The starting design is a 119-residue nanobody that sits on a mostly helical surface of its target, a STAS-like domain-containing protein from Pasteurellaceae.

Target sequence: MNTIIVEDLIGSQIAVSMPLGDKLHEKIIESFSSQEMVELNFINIDTYATPFFNASIGRLLKDYSIIELQEKLKFTNISEGGRNLLNRVIANAIEFYKNPDEIKKYVNELGEV

Starting nanobody: QVQLQESGGGLVQPGGSLRLSCAASGFTFNTSWMSWVRQAPGEGREWVSSISISGGNTYYADSVKGRFTIARDNVKNTLYLLMDSLKSDDTAVYYCARVGDLNVKRLSWGQGTQVTVSS

This is the structural model for those sequences.
């Protein structure tokens, strides 16, 4: 497992801006060269905002399938408020980036569980 | 935690109609894509329909398109499936499912409601 300590990467406990989100996005992309899962560890992050998560996580859905990202990413030590915000960002990004055929394929593959 | 409770199934004649409901709790309903999935006797599970978080986008399997309508009420945390022009091939246990995402992996399923279409 490849672990990114978000506070160490962005140099702040306040994860609210698009530029800080861009830093995390670039590190995630870099880490995807590995076949291992990437852990995003949010220990000590006090504050989150939508621009940060849109830039860091939501944008991944532009180029990666939902299933691929589910297999490659793990989110740890995120607060309840941060998790709720992240969930909203992800749900919006799926609707924004994915066409109907991609969504049908995704749901069909999960339905075979 | 996640709780999905389907209801509204029953026995109907071909050409009949039913409205299924799914009461949801234990998660933030209005940030989750939701689906209906069905399983006929002796078969695997088949995706039926999905709906986006706002209800603005709906998706249907070809086998039900034009006959079924998915809807959601984000105030009541309830998912619906309006089924018209029912056929014997629609006989199945119908499940409400929360569609997983990057943060919530895999589908979460309810207990199901039986729909039987028989003359």
């Amino acid at each position: 497992m490849n672990t990114i300590i978000v506070e160490d990467l962005i140099g702040s406990q306040i994860a609210v801006s698009m530029p800080l989100g861009d830093k995390l996005h670039e590190k995630i992309i870099e880490s995807f060269s590995s076949q291992e899962m990437v852990e995003l560890n949010f220990i000590n992050i006090d504050t989150y905002a939508t621009p940060f998560f849109n830039a860091s996580i939501g944008r991944l859905l532009k180029d990666y399938s939902i299933i691929e990202l589910q297999e490659k990413l793990k989110f740890t030590n995120i607060s309840e408020g941060g998790r709720n915000l992240l969930n909203r960002v992800i749900a919006n990004a799926i609707e924004f980036y994915k066409n109907p055929d991609e969504i049908k394929k995704y749901v069909n593959e999960l339905g075979e569980v | 935690q996640v709780q999905l409770q389907e209801s509204g199934g029953g026995l109907v004649q071909p050409g009949g109609s039913l409205r299924l409901s799914c009461a949801a709790s234990g998660f933030t309903f209005n940030t989750s894509w939701m689906s209906w999935v069905r399983q006929a006797p002796g078969e695997g599970r088949e995706w039926v329909s999905s709906i986006s978080i706002s209800g603005g986008n709906t998706y249907y399997a070809d086998s039900v398109k034009g006959r079924f309508t998915i809807a959601r009420d984000n105030v009541k945390n309830t998912l619906y499936l309006l089924m018209d022009s029912l056929k014997s091939d629609d006989t199945a246990v119908y499940y409400c499912a929360r569609v997983g995402d990057l943060n919530v992996k895999r589908l979460s399923w309810g207990q199901g409601t039986q729909v039987t279409v028989s003359s």

All structures and binding outcomes here are computed, not measured. Numbering runs sequentially along each chain and follows no antibody scheme.

The binder's CDR3 loop lies against target L69, I90, Y106 and V107 and forms hydrogen bonds to target Q70, R83, N87 and Y106. In CDR1, W33 rests on target A91, I94, E95 and I103, while N57 in CDR2 hydrogen-bonds to target E95. The framework also takes part, with W47 against target K104, V107 and N108. Each round is compared with the parent sequence, the best design up to that point.

## Round 1: position 53

Carrying I53->V, the binder is predicted to bind worse than the parent sequence. In CDR2, I53 rests on target A91. Valine is one carbon shorter and may fill that space less well, but the variant has no reliable pose to confirm this.

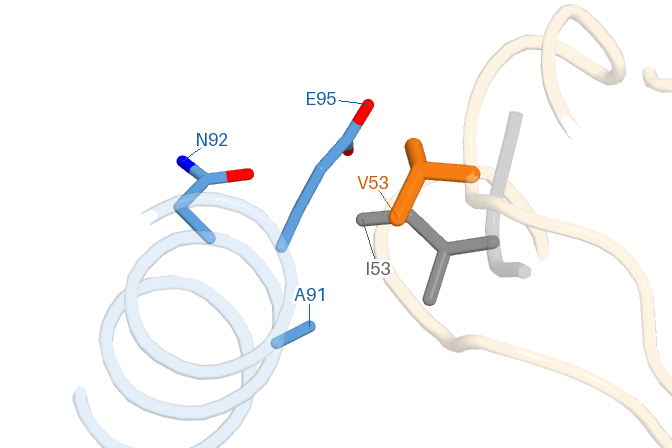
I53->V near target A91, N92 and E95, with the old side chain in gray, the new one in orange and target residues in blue. The close-ups each come from a single predicted structure, whose polar contacts are dashed; a bond that most other predictions lack is treated as absent in the text.

## Round 2: positions 53 and 102

Two changes are made to the binder, I53->E and L102->P, and the predicted outcome is a decline. They replace hydrophobic side chains that meet target A91 (from I53) and target L69 and I90 (from L102). A charge beside alanine or a proline constraining CDR3 could each be costly, though the variant's placement is uncertain.

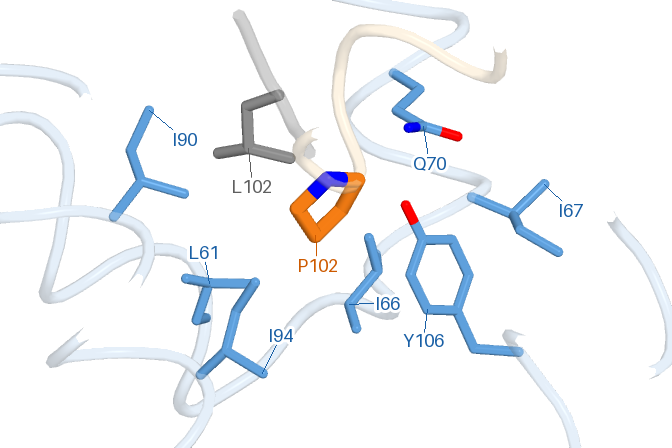
L102->P, with the variant laid onto the parent's pose, near target I66, Q70, I90 and I94.

## Round 3: positions 99 and 107

The joint effect of V99->T and L107->I is to weaken predicted binding. In the parent's CDR3, V99 touches target Y106 and V107, and L107 touches target L110. Added polarity or altered branching may suit this hydrophobic patch poorly, but no dependable pose shows how.

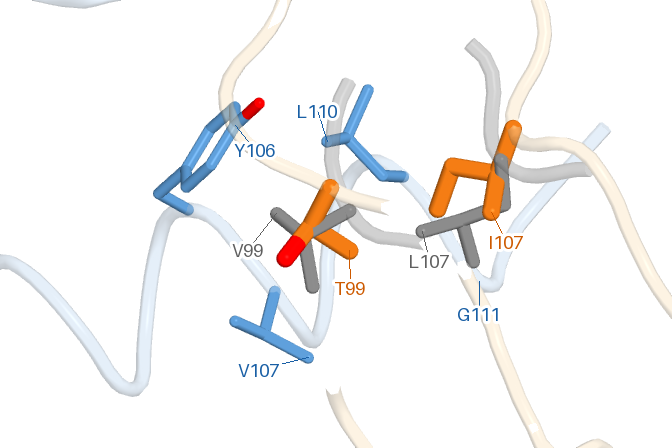
V99->T and L107->I near target Y106, V107, L110 and G111.

## Round 4: position 32

With S32->Y, the binder is predicted to bind far better than the parent sequence. Serine at this CDR1 position has no steady contact, whereas tyrosine reaches target N87, lying against it and forming a hydrogen bond. Binder N103 also gains contact with target L86. The longer side chain probably bridges a gap that serine cannot, and this variant becomes the parent sequence.

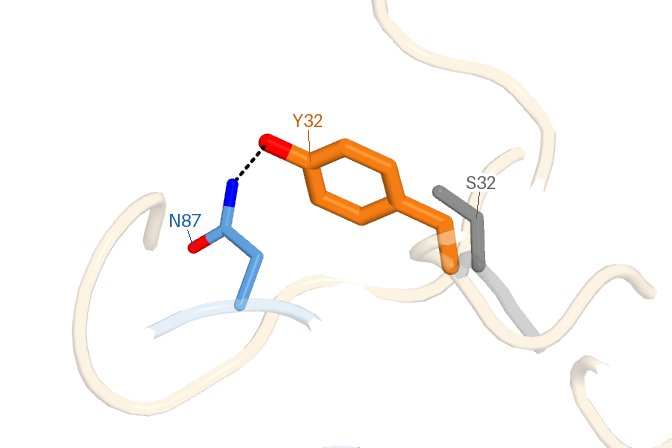
S32->Y beside target N87.

## Round 5: positions 103 and 104

CDR3 receives N103->L and V104->G, and computed binding declines. Leucine keeps the packing of N103 against target F75, R83 and L86 but loses its hydrogen bonds to target R83 and N87. V104 only grazes target N87, and glycine makes no steady contact. Binder K105 also loses its bonds to the target backbone. Lost polar contacts, a looser loop or both may be responsible.

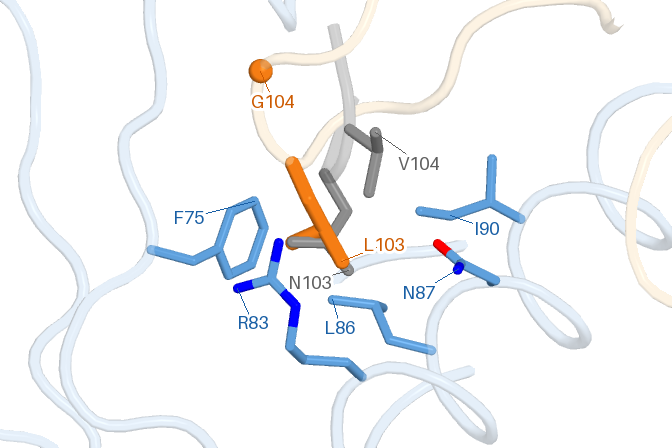
N103->L and V104->G near target F75, R83, L86 and N87.

## Round 6: position 105

What K105->E does to predicted binding is weaken it greatly. This CDR3 lysine lies along target Q70 and hydrogen-bonds to the backbone of target Q70 and L73. Glutamate cannot donate such bonds and would bring negative charge toward carbonyl oxygens, a plausible reason why the variant finds no convincing pose.

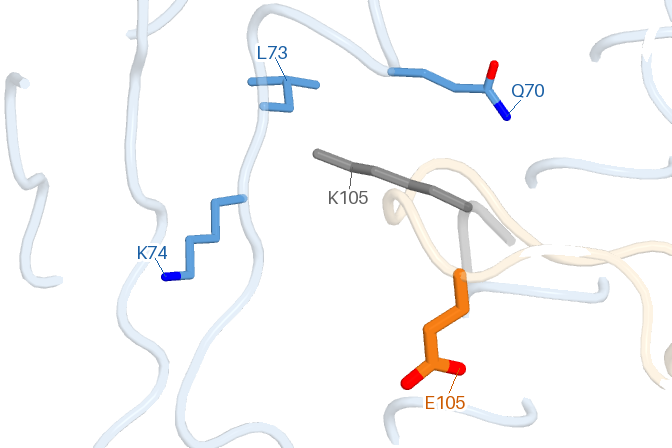
K105->E near target Q70, L73 and K74.

## Round 7: position 30

Carrying N30->Y, the binder is expected to bind worse than the parent sequence. At this CDR1 position, asparagine and tyrosine alike only brush target R88. The ring adds no firm interaction, and the contacts do not explain the decline.

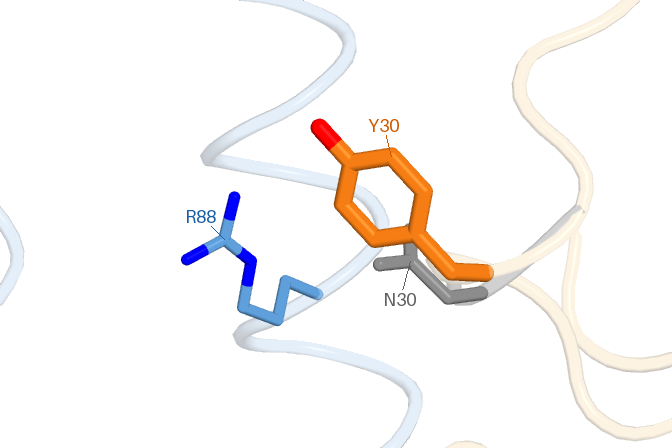
N30->Y beside target R88.

## Round 8: positions 101 and 107

The changes are D101->Q and L107->M, and the modelled outcome is a decline. Q101 keeps the backbone hydrogen bond to target Q70 but leans on target N87 instead of I90. M107 stays on target L110 and trades target V113 for G111. Elsewhere, binder K105 loses its bond to target L73, and binder K65 approaches the like charge of target K104. The cost cannot be assigned to either change alone.

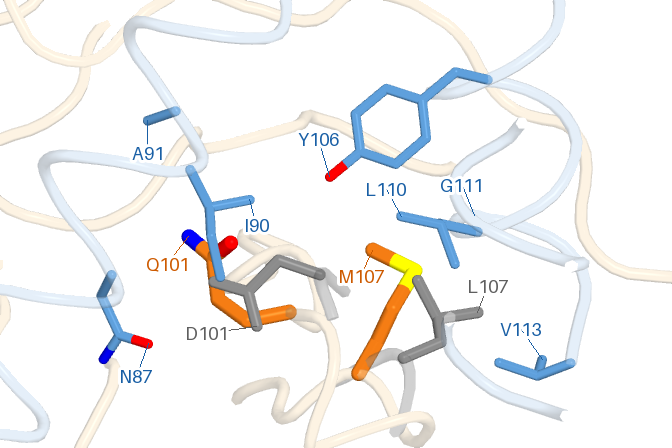
D101->Q and L107->M near target N87, I90, L110, G111 and V113.

## Round 9: positions 31 and 57

Together, T31->V and N57->S strengthen predicted binding. Valine sits against target N87 and R88 as threonine does, and serine retains the packing and hydrogen bond that asparagine makes with target E95. What is new is a hydrogen bond from binder S52 to the same glutamate. A shorter residue at 57 may let both serines reach it, although neither change is tested alone. Both pass into the parent sequence.

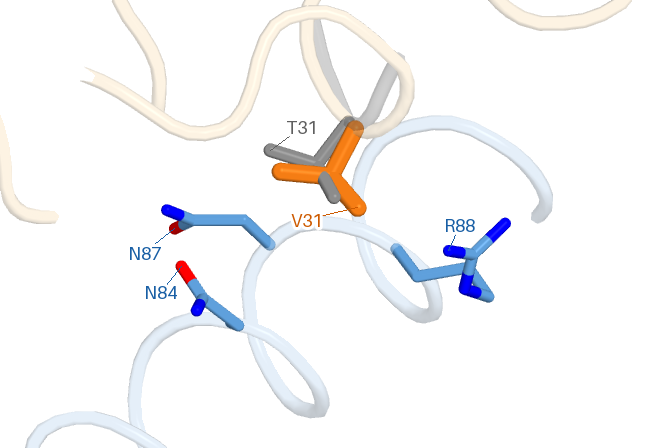
T31->V near target N84, N87 and R88.

## Round 10: positions 52 and 57

With S52->I and S57->T, the binder is predicted to bind far worse than the parent sequence. Isoleucine replaces the hydrogen bond from S52 to target E95 with nonpolar contact. T57 still bonds to that glutamate but no longer nestles against it. The pair's result suggests that this carboxylate prefers small polar neighbours to branched ones.

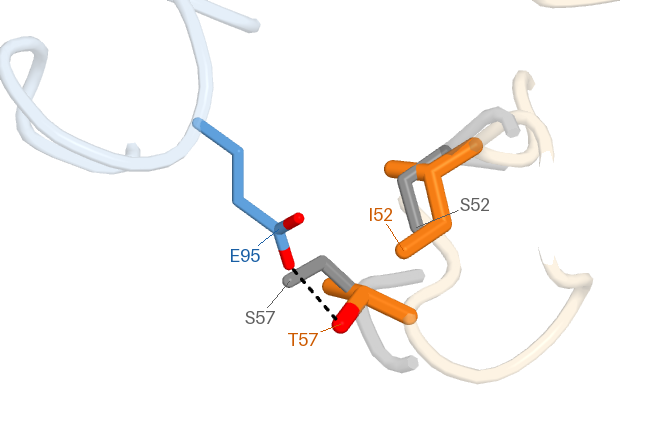
S52->I and S57->T around target E95.

## Round 11: position 100

One change is made to CDR3, G100->F, and predicted binding improves. Glycine offers only a backbone hydrogen bond to target Y106. Phenylalanine keeps it and sets its ring among target I66, I94, I103 and Y106. Filling this hydrophobic pocket appears to outweigh the contacts lost between binder V99 and target Y106 and between binder L102 and target L69. F100 joins the parent sequence.

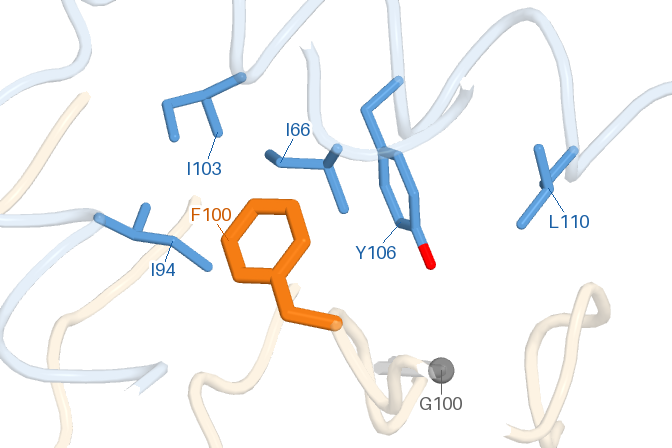
G100->F among target I66, I94, I103 and Y106.

## Round 12: position 101

The effect of D101->Y is to weaken computed binding. Aspartate bonds to target Q70 through its backbone, while tyrosine instead spreads over target N87, I90, A91 and I94. Meanwhile binder F100 loses touch with target I66, I94 and I103. The adjacent rings seem to compete for space, so the new packing comes at the expense of the old.

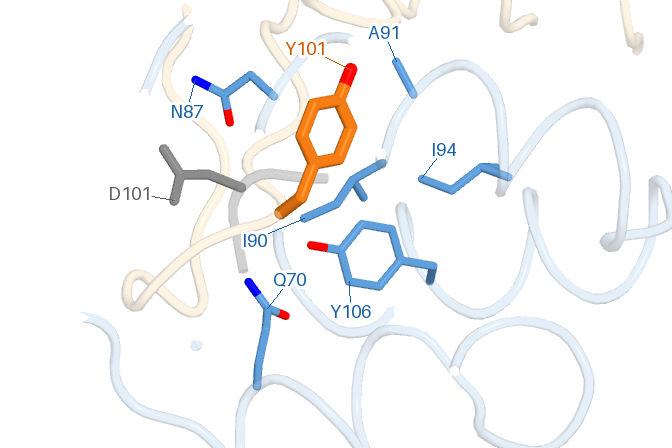
D101->Y near target Q70, N87, I90, A91 and I94.

## Round 13: positions 53 and 105

Carrying I53->W and K105->L, the binder is predicted to bind far worse than the parent sequence. Tryptophan keeps the contacts of I53 with target R88 and A91 and adds target N92. In this parent, K105 forms a salt bridge with target E71, which leucine gives up while still touching target Q70. The lost charge is a likely cause, but the bulk of tryptophan may contribute.

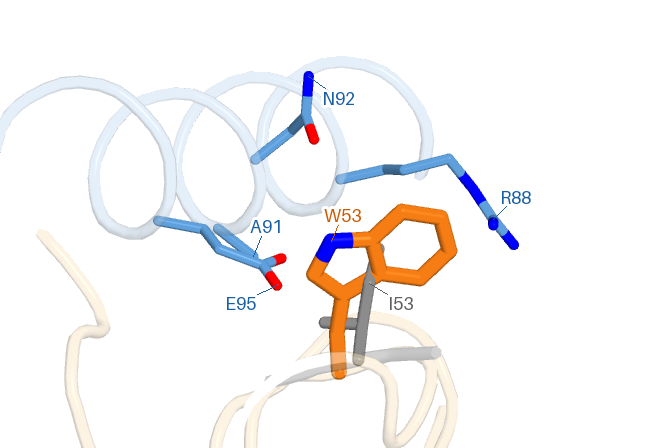
I53->W near target R88, A91, N92 and E95.

## Round 14: positions 50 and 105

The binder receives S50->F and K105->Q, and the predicted outcome is a decline. In CDR2, S50 scarcely reaches target I103 and V107, whereas phenylalanine presses on both and on target Y106. Q105 bonds to the backbone of target Q70 but lacks the salt bridge to target E71. Framework contacts with target N108 and G111 also disappear. The added packing and a new salt bridge from binder D62 to target K104 apparently do not compensate.

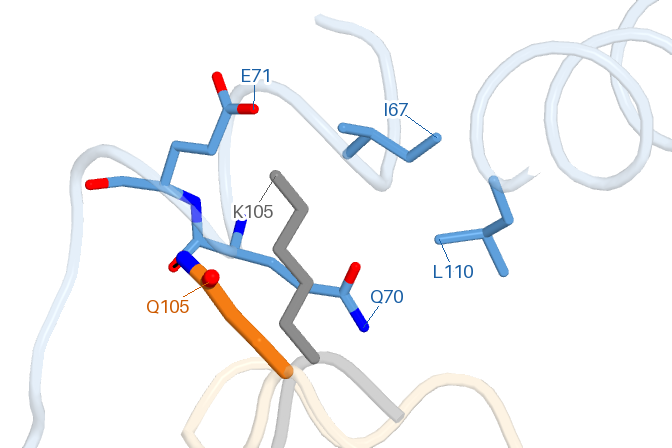
K105->Q near target I67, Q70, E71 and L110.

## Round 15: positions 57 and 100

In combination, S57->A and F100->Y weaken modelled binding. Alanine still touches target E95, but the hydrogen bonds to it from binder positions 57 and 52 are gone. Tyrosine occupies the same pocket as phenylalanine, without the backbone bond to target Y106. Either the loss of partners for the glutamate or a hydroxyl in a nonpolar pocket could account for the result.

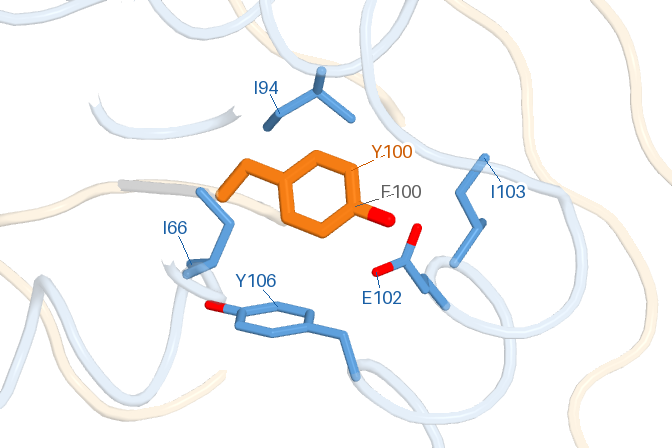
F100->Y among target I66, I94, E102, I103 and Y106.

## Round 16: position 101

With D101->H, the binder is expected to bind far worse than the parent sequence. The residue's own backbone bond to target Q70 survives, but binder W47, N103 and V104 lose hydrogen bonds to target N108, F75 and Q70, respectively. Since the glutamine and tyrosine variants also rank lower, the small, charged aspartate may help by maintaining the shape of CDR3.

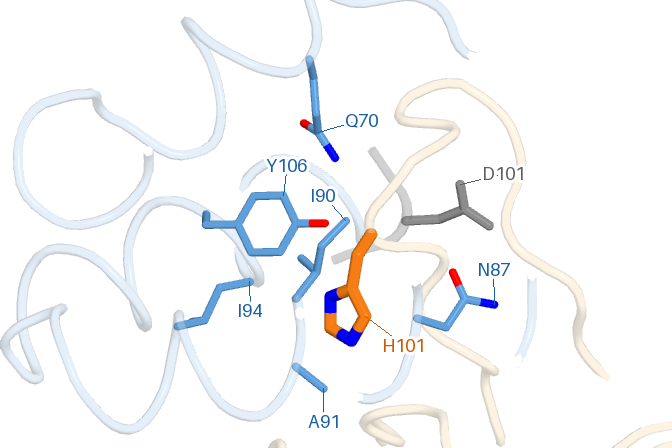
D101->H near target Q70, N87, I90 and Y106.

## Round 17: positions 28 and 106

The changes are T28->S and R106->L, and predicted binding declines. In CDR1, serine keeps the hydrogen bond to target N84 but loses threonine's packing there. L106 settles on target V113, which arginine only skims. Nearby, binder F100 loses its bond to target Y106, and binder L107 and W109 lose contact with target V107 and G111, respectively. These scattered losses may add up, though the two changes cannot be separated.

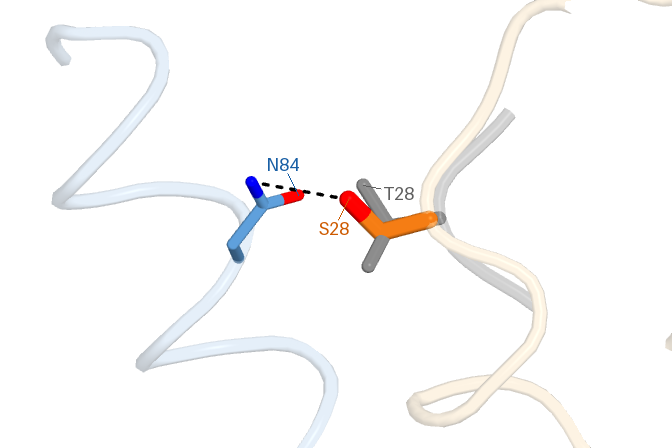
T28->S beside target N84.

## Round 18: position 100

What F100->I does to predicted binding is weaken it. Isoleucine preserves the backbone hydrogen bond and the packing against target I66, I94 and Y106, but does not reach target I103. Hydrophobic character alone seems insufficient, with the longer, flat ring filling the pocket more completely.

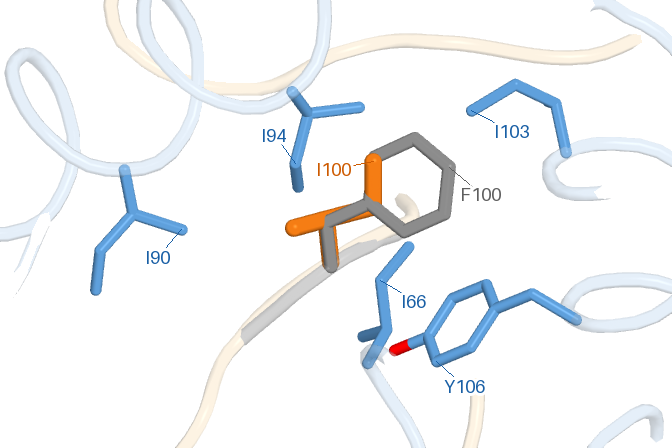
F100->I among target I66, I90, I94, I103 and Y106.

## The highest-ranked design

The best design is the round 11 variant, which carries T31->V, S32->Y, N57->S and G100->F. It is predicted to bind far better than the starting design, and its interface is modelled with confidence.

Final sequence: QVQLQESGGGLVQPGGSLRLSCAASGFTFNVYWMSWVRQAPGEGREWVSSISISGGSTYYADSVKGRFTIARDNVKNTLYLLMDSLKSDDTAVYYCARVFDLNVKRLSWGQGTQVTVSS

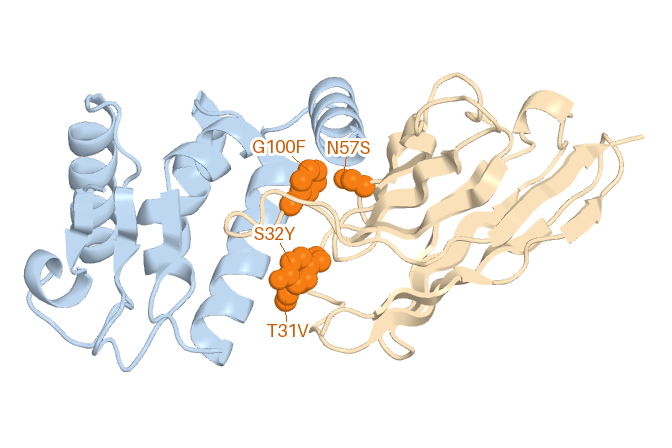
The whole final complex, with the target in pale blue, the binder in pale orange and side chains that differ from the start as orange spheres.

Against this target, the predictions favor aromatic side chains at two binder positions, each supported by a single change: tyrosine at 32 to reach and hydrogen-bond to target N87, and phenylalanine at 100 to fill the pocket of target I66, I94, I103 and Y106. Around them, the best design retains hydrophobic packing from binder W33, W47, I53, L102 and L107.

The polar contacts appear equally selective. The predictions favor lysine at binder position 105, facing target Q70 and E71, and aspartate at binder position 101. On evidence from paired changes only, they also favor serines at binder positions 52 and 57 around target E95, along with binder V31 and a hydrogen-bonding N103.

They disfavor removing or reversing the positive charge at binder position 105, placing larger residues at 101, shortening I53, and taking hydrogen-bond partners away from target E95. Bulk alone is no guide, since variants with new rings at binder positions 30, 50, 53 and 101 all rank below their parents, some alongside a second change. A ring appears to help where it fills an open space and leaves the key neighbouring contacts intact.